# Interface swaps in a nanobody designed against arsenate reductase

The target was arsenate reductase from a Saprospirales bacterium.

Target sequence: MNKIFYLSTCDTCKRILKEVQPNESIDLQDIKKLHITAAELDAIHEMVGGSYEDLMNKRARIYKLEGLKEKCLTEDNIKGWILKEYSMLKRPLAIIDGEVFTGNSKVTVADLKAKLSK

Starting nanobody, numbered sequentially along the chain: EVQLQASGGGLVQAGGSLRLSCAASGRTYSIKPMAWFRQAPGKEREFVTAIGYDGSRTSYTDSVKGRFTISRDNAKNTVYLEMNSLKPEDTAVYYCATQNPGRGGPWDIEESYAYWGQGTQVTVSS

Predicted starting complex, target first:
């Protein structure tokens, strides 16, 4: 799986995609048009080896509106929120040659750019 | 930042046992996969074993399968490596490592890990 999940209405995602310059072999998937499936999320979670929380966008409006910071979310709860609400997926989410790069931190973006440049 | 402290190394005769510990701490610590790598004198650092965030998934390099057991205690933020049936070839500095938040990858490559402990020496005499 060589894929980047992104959000087309997110200026930060678009800026990052221009910066890292994925080639034609990388599948770009707009989560607004086609959200991540449970099977895809589970596969990525297995690759990361960390909590589903690592893939959750805690800056999403729904995260605040539902008071999720104050709740004790189980792994199933977190997975459910991500699948239900595309805005809850941390993005961009890149899977390149078995490596996962999630979010917009400077370090993560630099690592993704280096990975794509080989 | 995350700080990793590896301990428990020492000198042991072949066939003996040691238990290594890797304690994690830091301002923004979160529970992540943890790995052990080792570096013998004059060699490149190599993967030994790794454990997932909840302990349910483990991986071992072939040369240590059946002899080494990785485990973790998330209440103590500590990962353990039980090393049994030690061989002179196991002599190395053992480093624990963990990943950046939002990063994942193959557990057996160094590039998957951003935070590294200082290492603990294991010496196995023949």

All structures and binding effects described here were computed, not measured.

## Y53T and G105F

Swapping in Y53T and G105F was predicted to strongly disfavor binding. In the starting design, the first parent, Y53 of CDR2 lay against target H45, G49, G50, S51 and E75, hydrogen-bonding to E75 and, backbone to backbone, to G49. Threonine probably could not cover this patch, although the bulk added at binder position 105 in CDR3 may also have mattered. The variant could not be reliably placed on the target and was dropped.

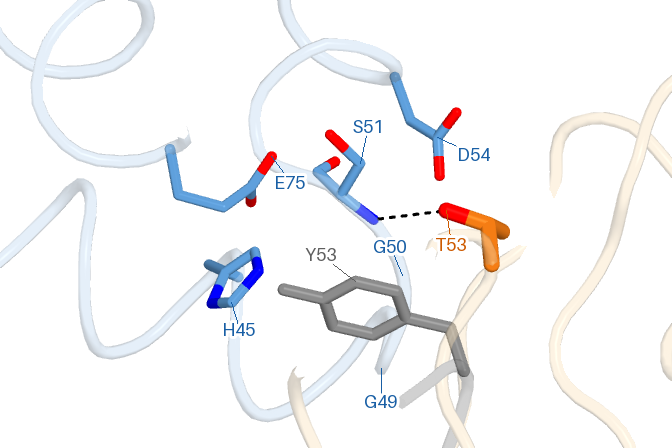
Y53T near target H45, G49 and E75, with the old side chain gray, the new one orange and target residues blue. In every panel, a dashed line is a polar contact in that particular model; a bond that most other predictions lack is treated as absent in the text.

## R103Y and G105P

Against the parent, R103Y with G105P was predicted to leave a much poorer binder. R103 in CDR3 had formed salt bridges with target E99 and D111 and rested against F101. Tyrosine lacks the charge for those bridges, and proline restricts a previously flexible backbone. Either could explain why no dependable complex emerged.

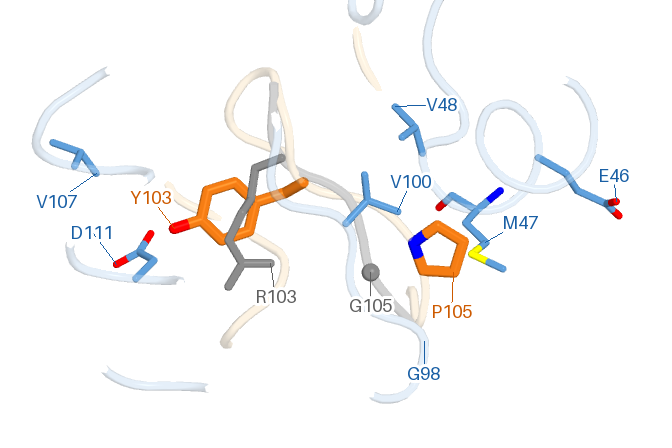
R103Y and G105P laid onto the parent's pose, near target M47, V100 and D111.

## Y53F and R103H

Y53F and R103H made the nanobody bind far worse in the prediction, with no clear binding mode. Phenylalanine kept the ring but lacked the hydroxyl for bonding to target E75. Histidine, shorter than arginine and mostly neutral, was probably a poor partner for target E99 and D111.

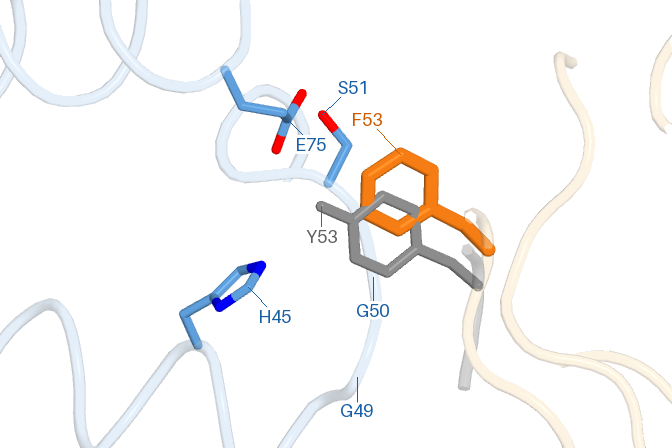
Y53F beside target H45, G49 and E75.

## R57L and G102P

R57L with G102P appeared highly detrimental to modelled binding. Binder R57 in CDR2 had hydrogen-bonded to the backbone of target E46, and the G102 backbone in CDR3 to target T102. Leucine's side chain cannot donate a hydrogen bond, nor can proline's backbone, so both links may have suffered. The variant's position remained unresolved.

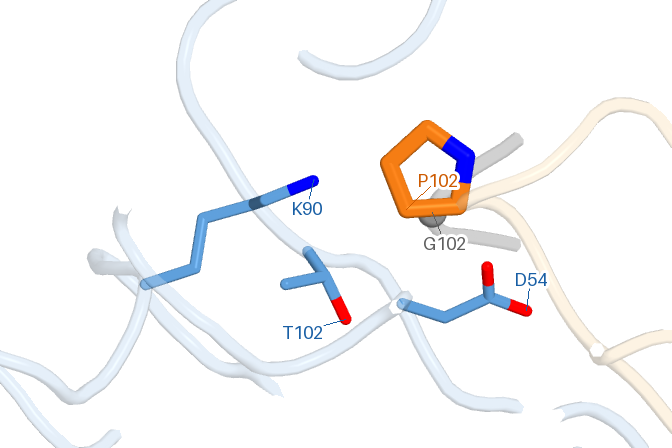
G102P laid onto the parent's pose, near target D54, K90 and T102.

## G102N

Predicted affinity following G102N turned out higher. The asparagine kept the backbone pairing with target T102, used its side chain for a hydrogen bond to that residue, and reached target T108. A small amide seemed to suit these polar threonines. This variant became the parent.

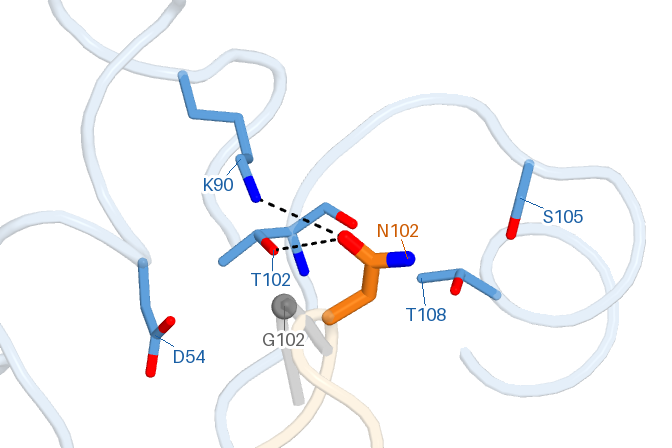
G102N beside target T102, S105 and T108.

## I31V, P33G and G52M

Together, I31V and P33G in CDR1 and G52M in CDR2 were computed to disfavor binding. Binder G33 gained a backbone bond to target G49, M52 settled against target H45 and G49, and binder Q99 and W107 found backbone partners in target M47 and E46. However, V31 lost the hold I31 had on target S51, R57 lost its bond to target E46, and the N102 side chain left target T102 and T108. The losses apparently outweighed the gains, and the parent stayed.

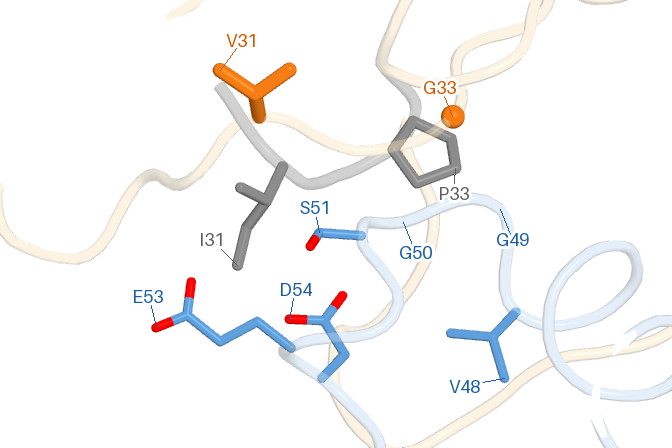
I31V and P33G near target G49, G50 and S51.

## G52N and G105A

Relative to the parent, G52N with G105A was predicted to give a better binder. N52 rested against target G49, which glycine had only grazed, while A105 remained at the fringe of target M47, G98 and E99. Binder K32 gained a bond to the target V48 backbone, and the N102 backbone a bond to target T102, although I31 left target S51 and N102 left T108. The benefit may have come from a subtle reseating of the loops. Both swaps were carried forward.

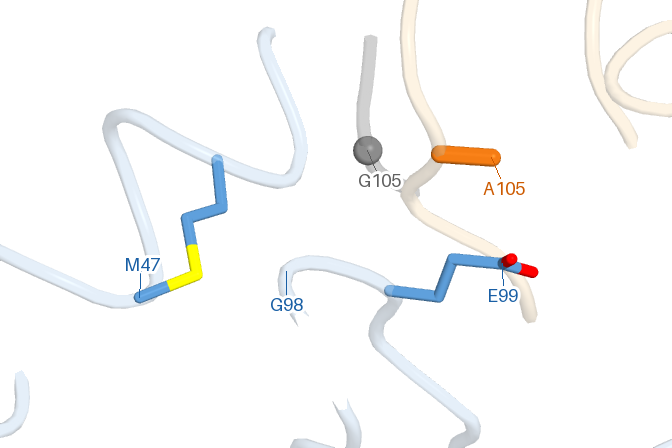
G105A beside target M47, G98 and E99.

## N52Q, Y53Q and N102L

N52Q, Y53Q and N102L made the modelled nanobody bind far worse, leaving no credible complex. The swaps lengthened the side chain next to target G49, removed the ring lying between target H45 and E75, and replaced the amide bonded to target T102 with a hydrocarbon. Their contributions could not be separated.

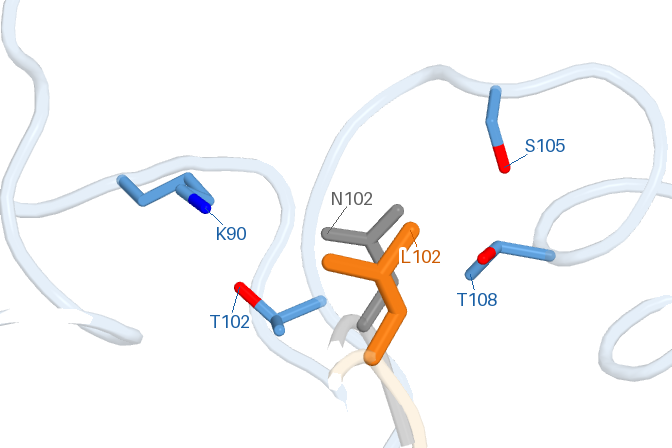
N102L near target T102, S105 and T108.

## P33R

P33R alone appeared severely detrimental to predicted binding. The compact CDR1 proline had sat against target G49, where there was probably little room for a long, charged side chain. No trustworthy structure was obtained to confirm this.

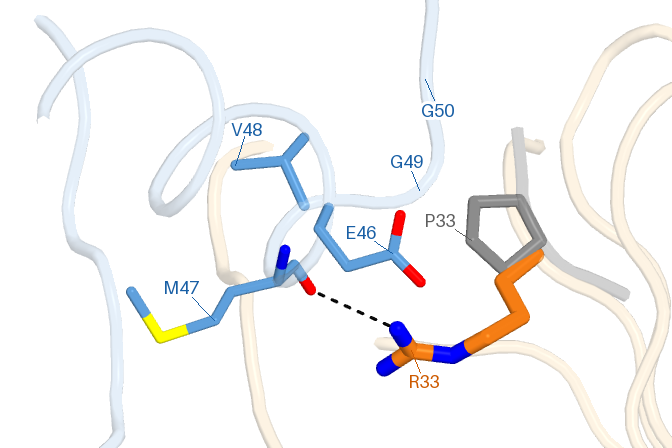
P33R beside target V48, G49 and G50.

## P33T and G104P

Computed affinity following P33T and G104P was far lower, and the binding geometry was uncertain. Binder G104 in CDR3 had paired its backbone with target V100, an arrangement that proline, rigid and without an amide hydrogen, could disrupt. Threonine may also have disturbed the contact between binder position 33 and target G49.

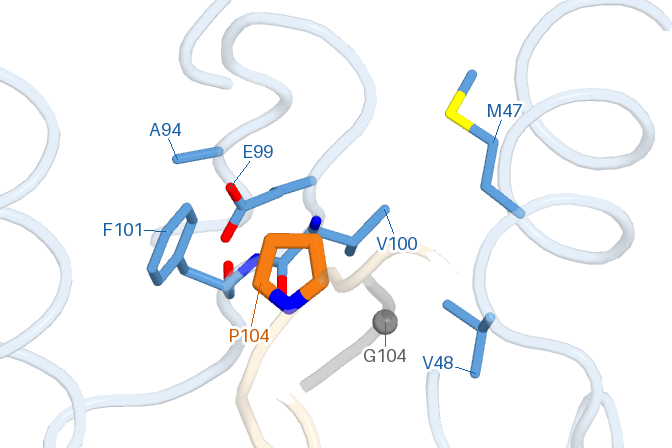
G104P laid onto the parent's pose, near target E99, V100 and F101.

## N102I, A105G and W107Y

Within CDR3, N102I, A105G and W107Y were predicted to weigh heavily against binding. Isoleucine could not reproduce the side-chain bond to target T102, which offered one explanation. Binder A105 had made only glancing contact and W107 none that lasted, but both may have shaped the loop. The variant found no well-defined position.

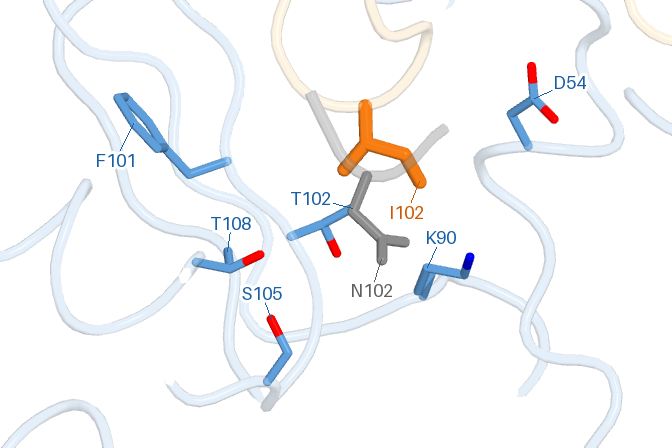
N102I near target F101, T102 and T108.

## G104Y

Compared with the parent, G104Y was predicted to produce a much poorer binder. The tyrosine kept the backbone bond to target V100 and added contacts with V48, V100 and T102. Meanwhile, binder K32 lost its bond to target V48, and N102 lost a backbone bond to target T102. Fitting the ring in may have displaced nearby residues or strained a conformation suited to glycine.

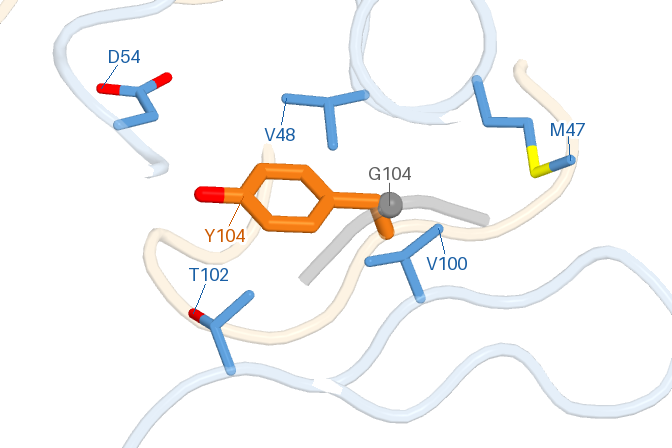
G104Y among target V48, V100 and T102.

## S30M, Y53W and N102R

S30M, Y53W and N102R made predicted binding far worse, and no reliable complex was found. Binder S30 in CDR1 had only brushed target D54, whereas Y53 and N102 had been closely engaged. Tryptophan may have fitted the tyrosine's site poorly, and arginine may have been too long beside target T102.

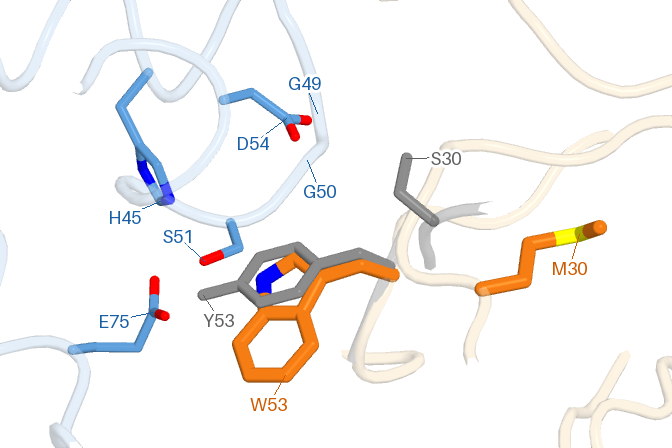
Y53W and S30M laid onto the parent's pose, near target H45, D54 and E75.

## P33V and Q99R

P33V with Q99R appeared beneficial to computed binding. Valine preserved the contact with target G49. In CDR3, where Q99 had just skimmed target V48, the longer arginine hydrogen-bonded to the target M47 backbone. Binder A105 and W107 gained bonds to the backbones of target M47 and E46, and K32 met target G50. These gains plausibly offset the loss of K32's bond to target V48 and of Y53's H45 contact and E75 bond. This variant became the parent.

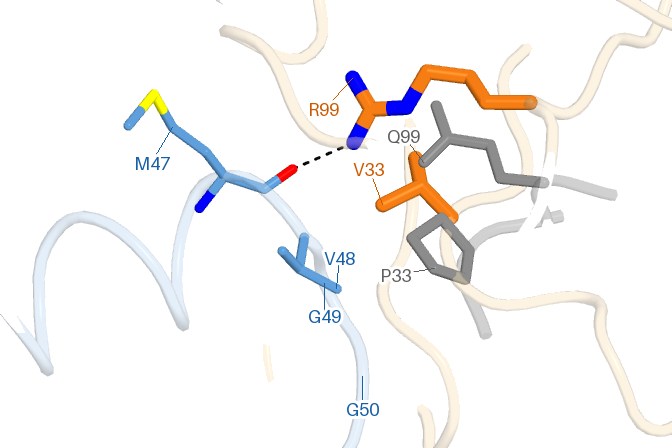
P33V and Q99R near target M47, V48 and G49.

## G104S and A105V

Expected affinity after G104S and A105V dropped sharply, with no convincing placement on the target. Both binder residues had bonded through their backbones, G104 to target V100 and A105 to target M47. Larger side chains probably hindered that close approach.

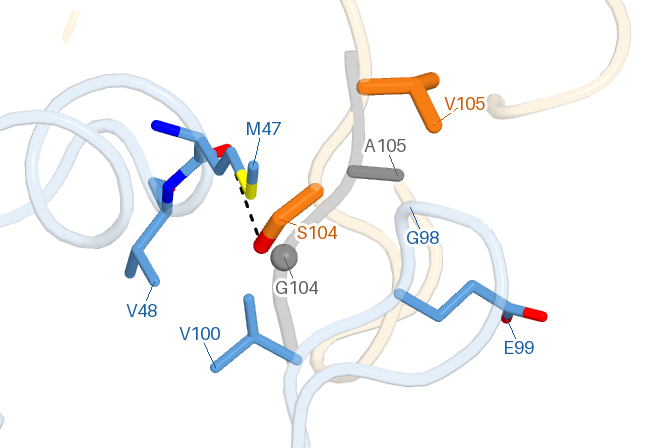
G104S and A105V near target M47, E99 and V100.

## K32P, R99V and N102G

The combination of K32P, R99V and N102G was predicted to favor binding. P32 gave up the salt bridge to target D54, V99 made no lasting contact, and G102 kept only a backbone bond to target T102. Binder R103, A105 and W107 also lost their links to target D111, M47 and E46, respectively. In return, Y53 again lay against target H45 and hydrogen-bonded to both H45 and E75. Better seating of this tyrosine may have helped, but the contacts did not fully explain the gain. All three swaps were kept.

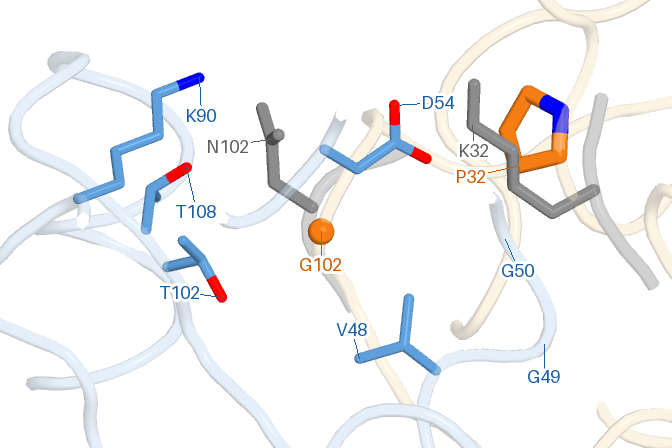
N102G and K32P near target G49, D54 and T102.

## G102S

Against this new parent, G102S was predicted to leave a far weaker binder. Serine lay against target T102 and paired backbones with it, where glycine had offered just a backbone hydrogen bond, and binder R103 regained its salt bridge with target D111. These contacts did not account for the decline, and the swap was discarded.

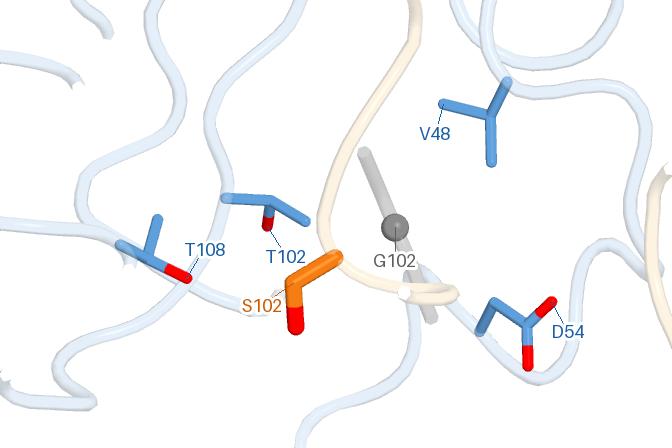
G102S beside target T102 and T108.

## P32F

P32F made the nanobody bind worse in the prediction. Proline had been only loosely near target G49, G50 and D54, whereas phenylalanine pressed against D54. Binder P101 lost its own contact with that aspartate, and Y53 lost its bond to target H45. The nonpolar ring may have suited the acidic site poorly while displacing useful contacts. The parent was retained.

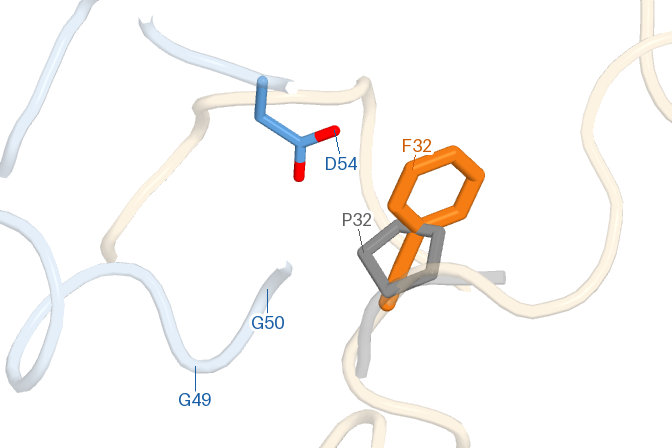
P32F near target G49, G50 and D54.

## The final design and what the target favored

The best design overall was the variant that introduced K32P, R99V and N102G. It differed from the start by K32P, P33V, G52N, Q99V and G105A, and was predicted to bind far better, with a confidently modelled interface.

Final sequence: EVQLQASGGGLVQAGGSLRLSCAASGRTYSIPVMAWFRQAPGKEREFVTAINYDGSRTSYTDSVKGRFTISRDNAKNTVYLEMNSLKPEDTAVYYCATVNPGRGAPWDIEESYAYWGQGTQVTVSS

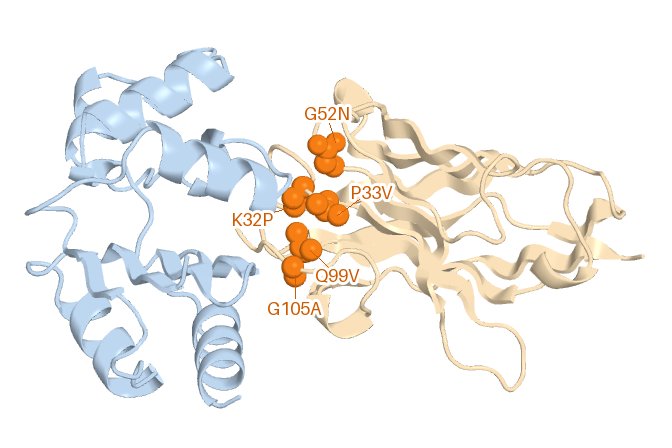
The final complex, with the target pale blue, the binder pale orange and side chains that differ from the start as orange spheres.

The predictions favored a binder that held two regions. Around the target's G49 loop, they favored a compact residue such as valine at binder position 33, asparagine at 52, tyrosine at 53 reaching target H45 and E75, and arginine at 57 pairing with target E46. Along the target strand from E99 to T102, they favored backbone hydrogen bonds from CDR3, with glycine or, in an earlier parent, asparagine at 102, arginine at 103 facing target E99, glycine at 104 and a small residue at 105. Binder P101 and P106 added contacts with target D54 and E99.

Single swaps argued against arginine at binder position 33, serine at 102, and aromatic rings at 32 or 104. Every variant that replaced Y53, R57 or R103, or put proline at 102, 104 or 105, was predicted to bind far worse, although each also carried other swaps. Added contact alone did not reliably improve predicted binding, particularly when it cost existing hydrogen bonds.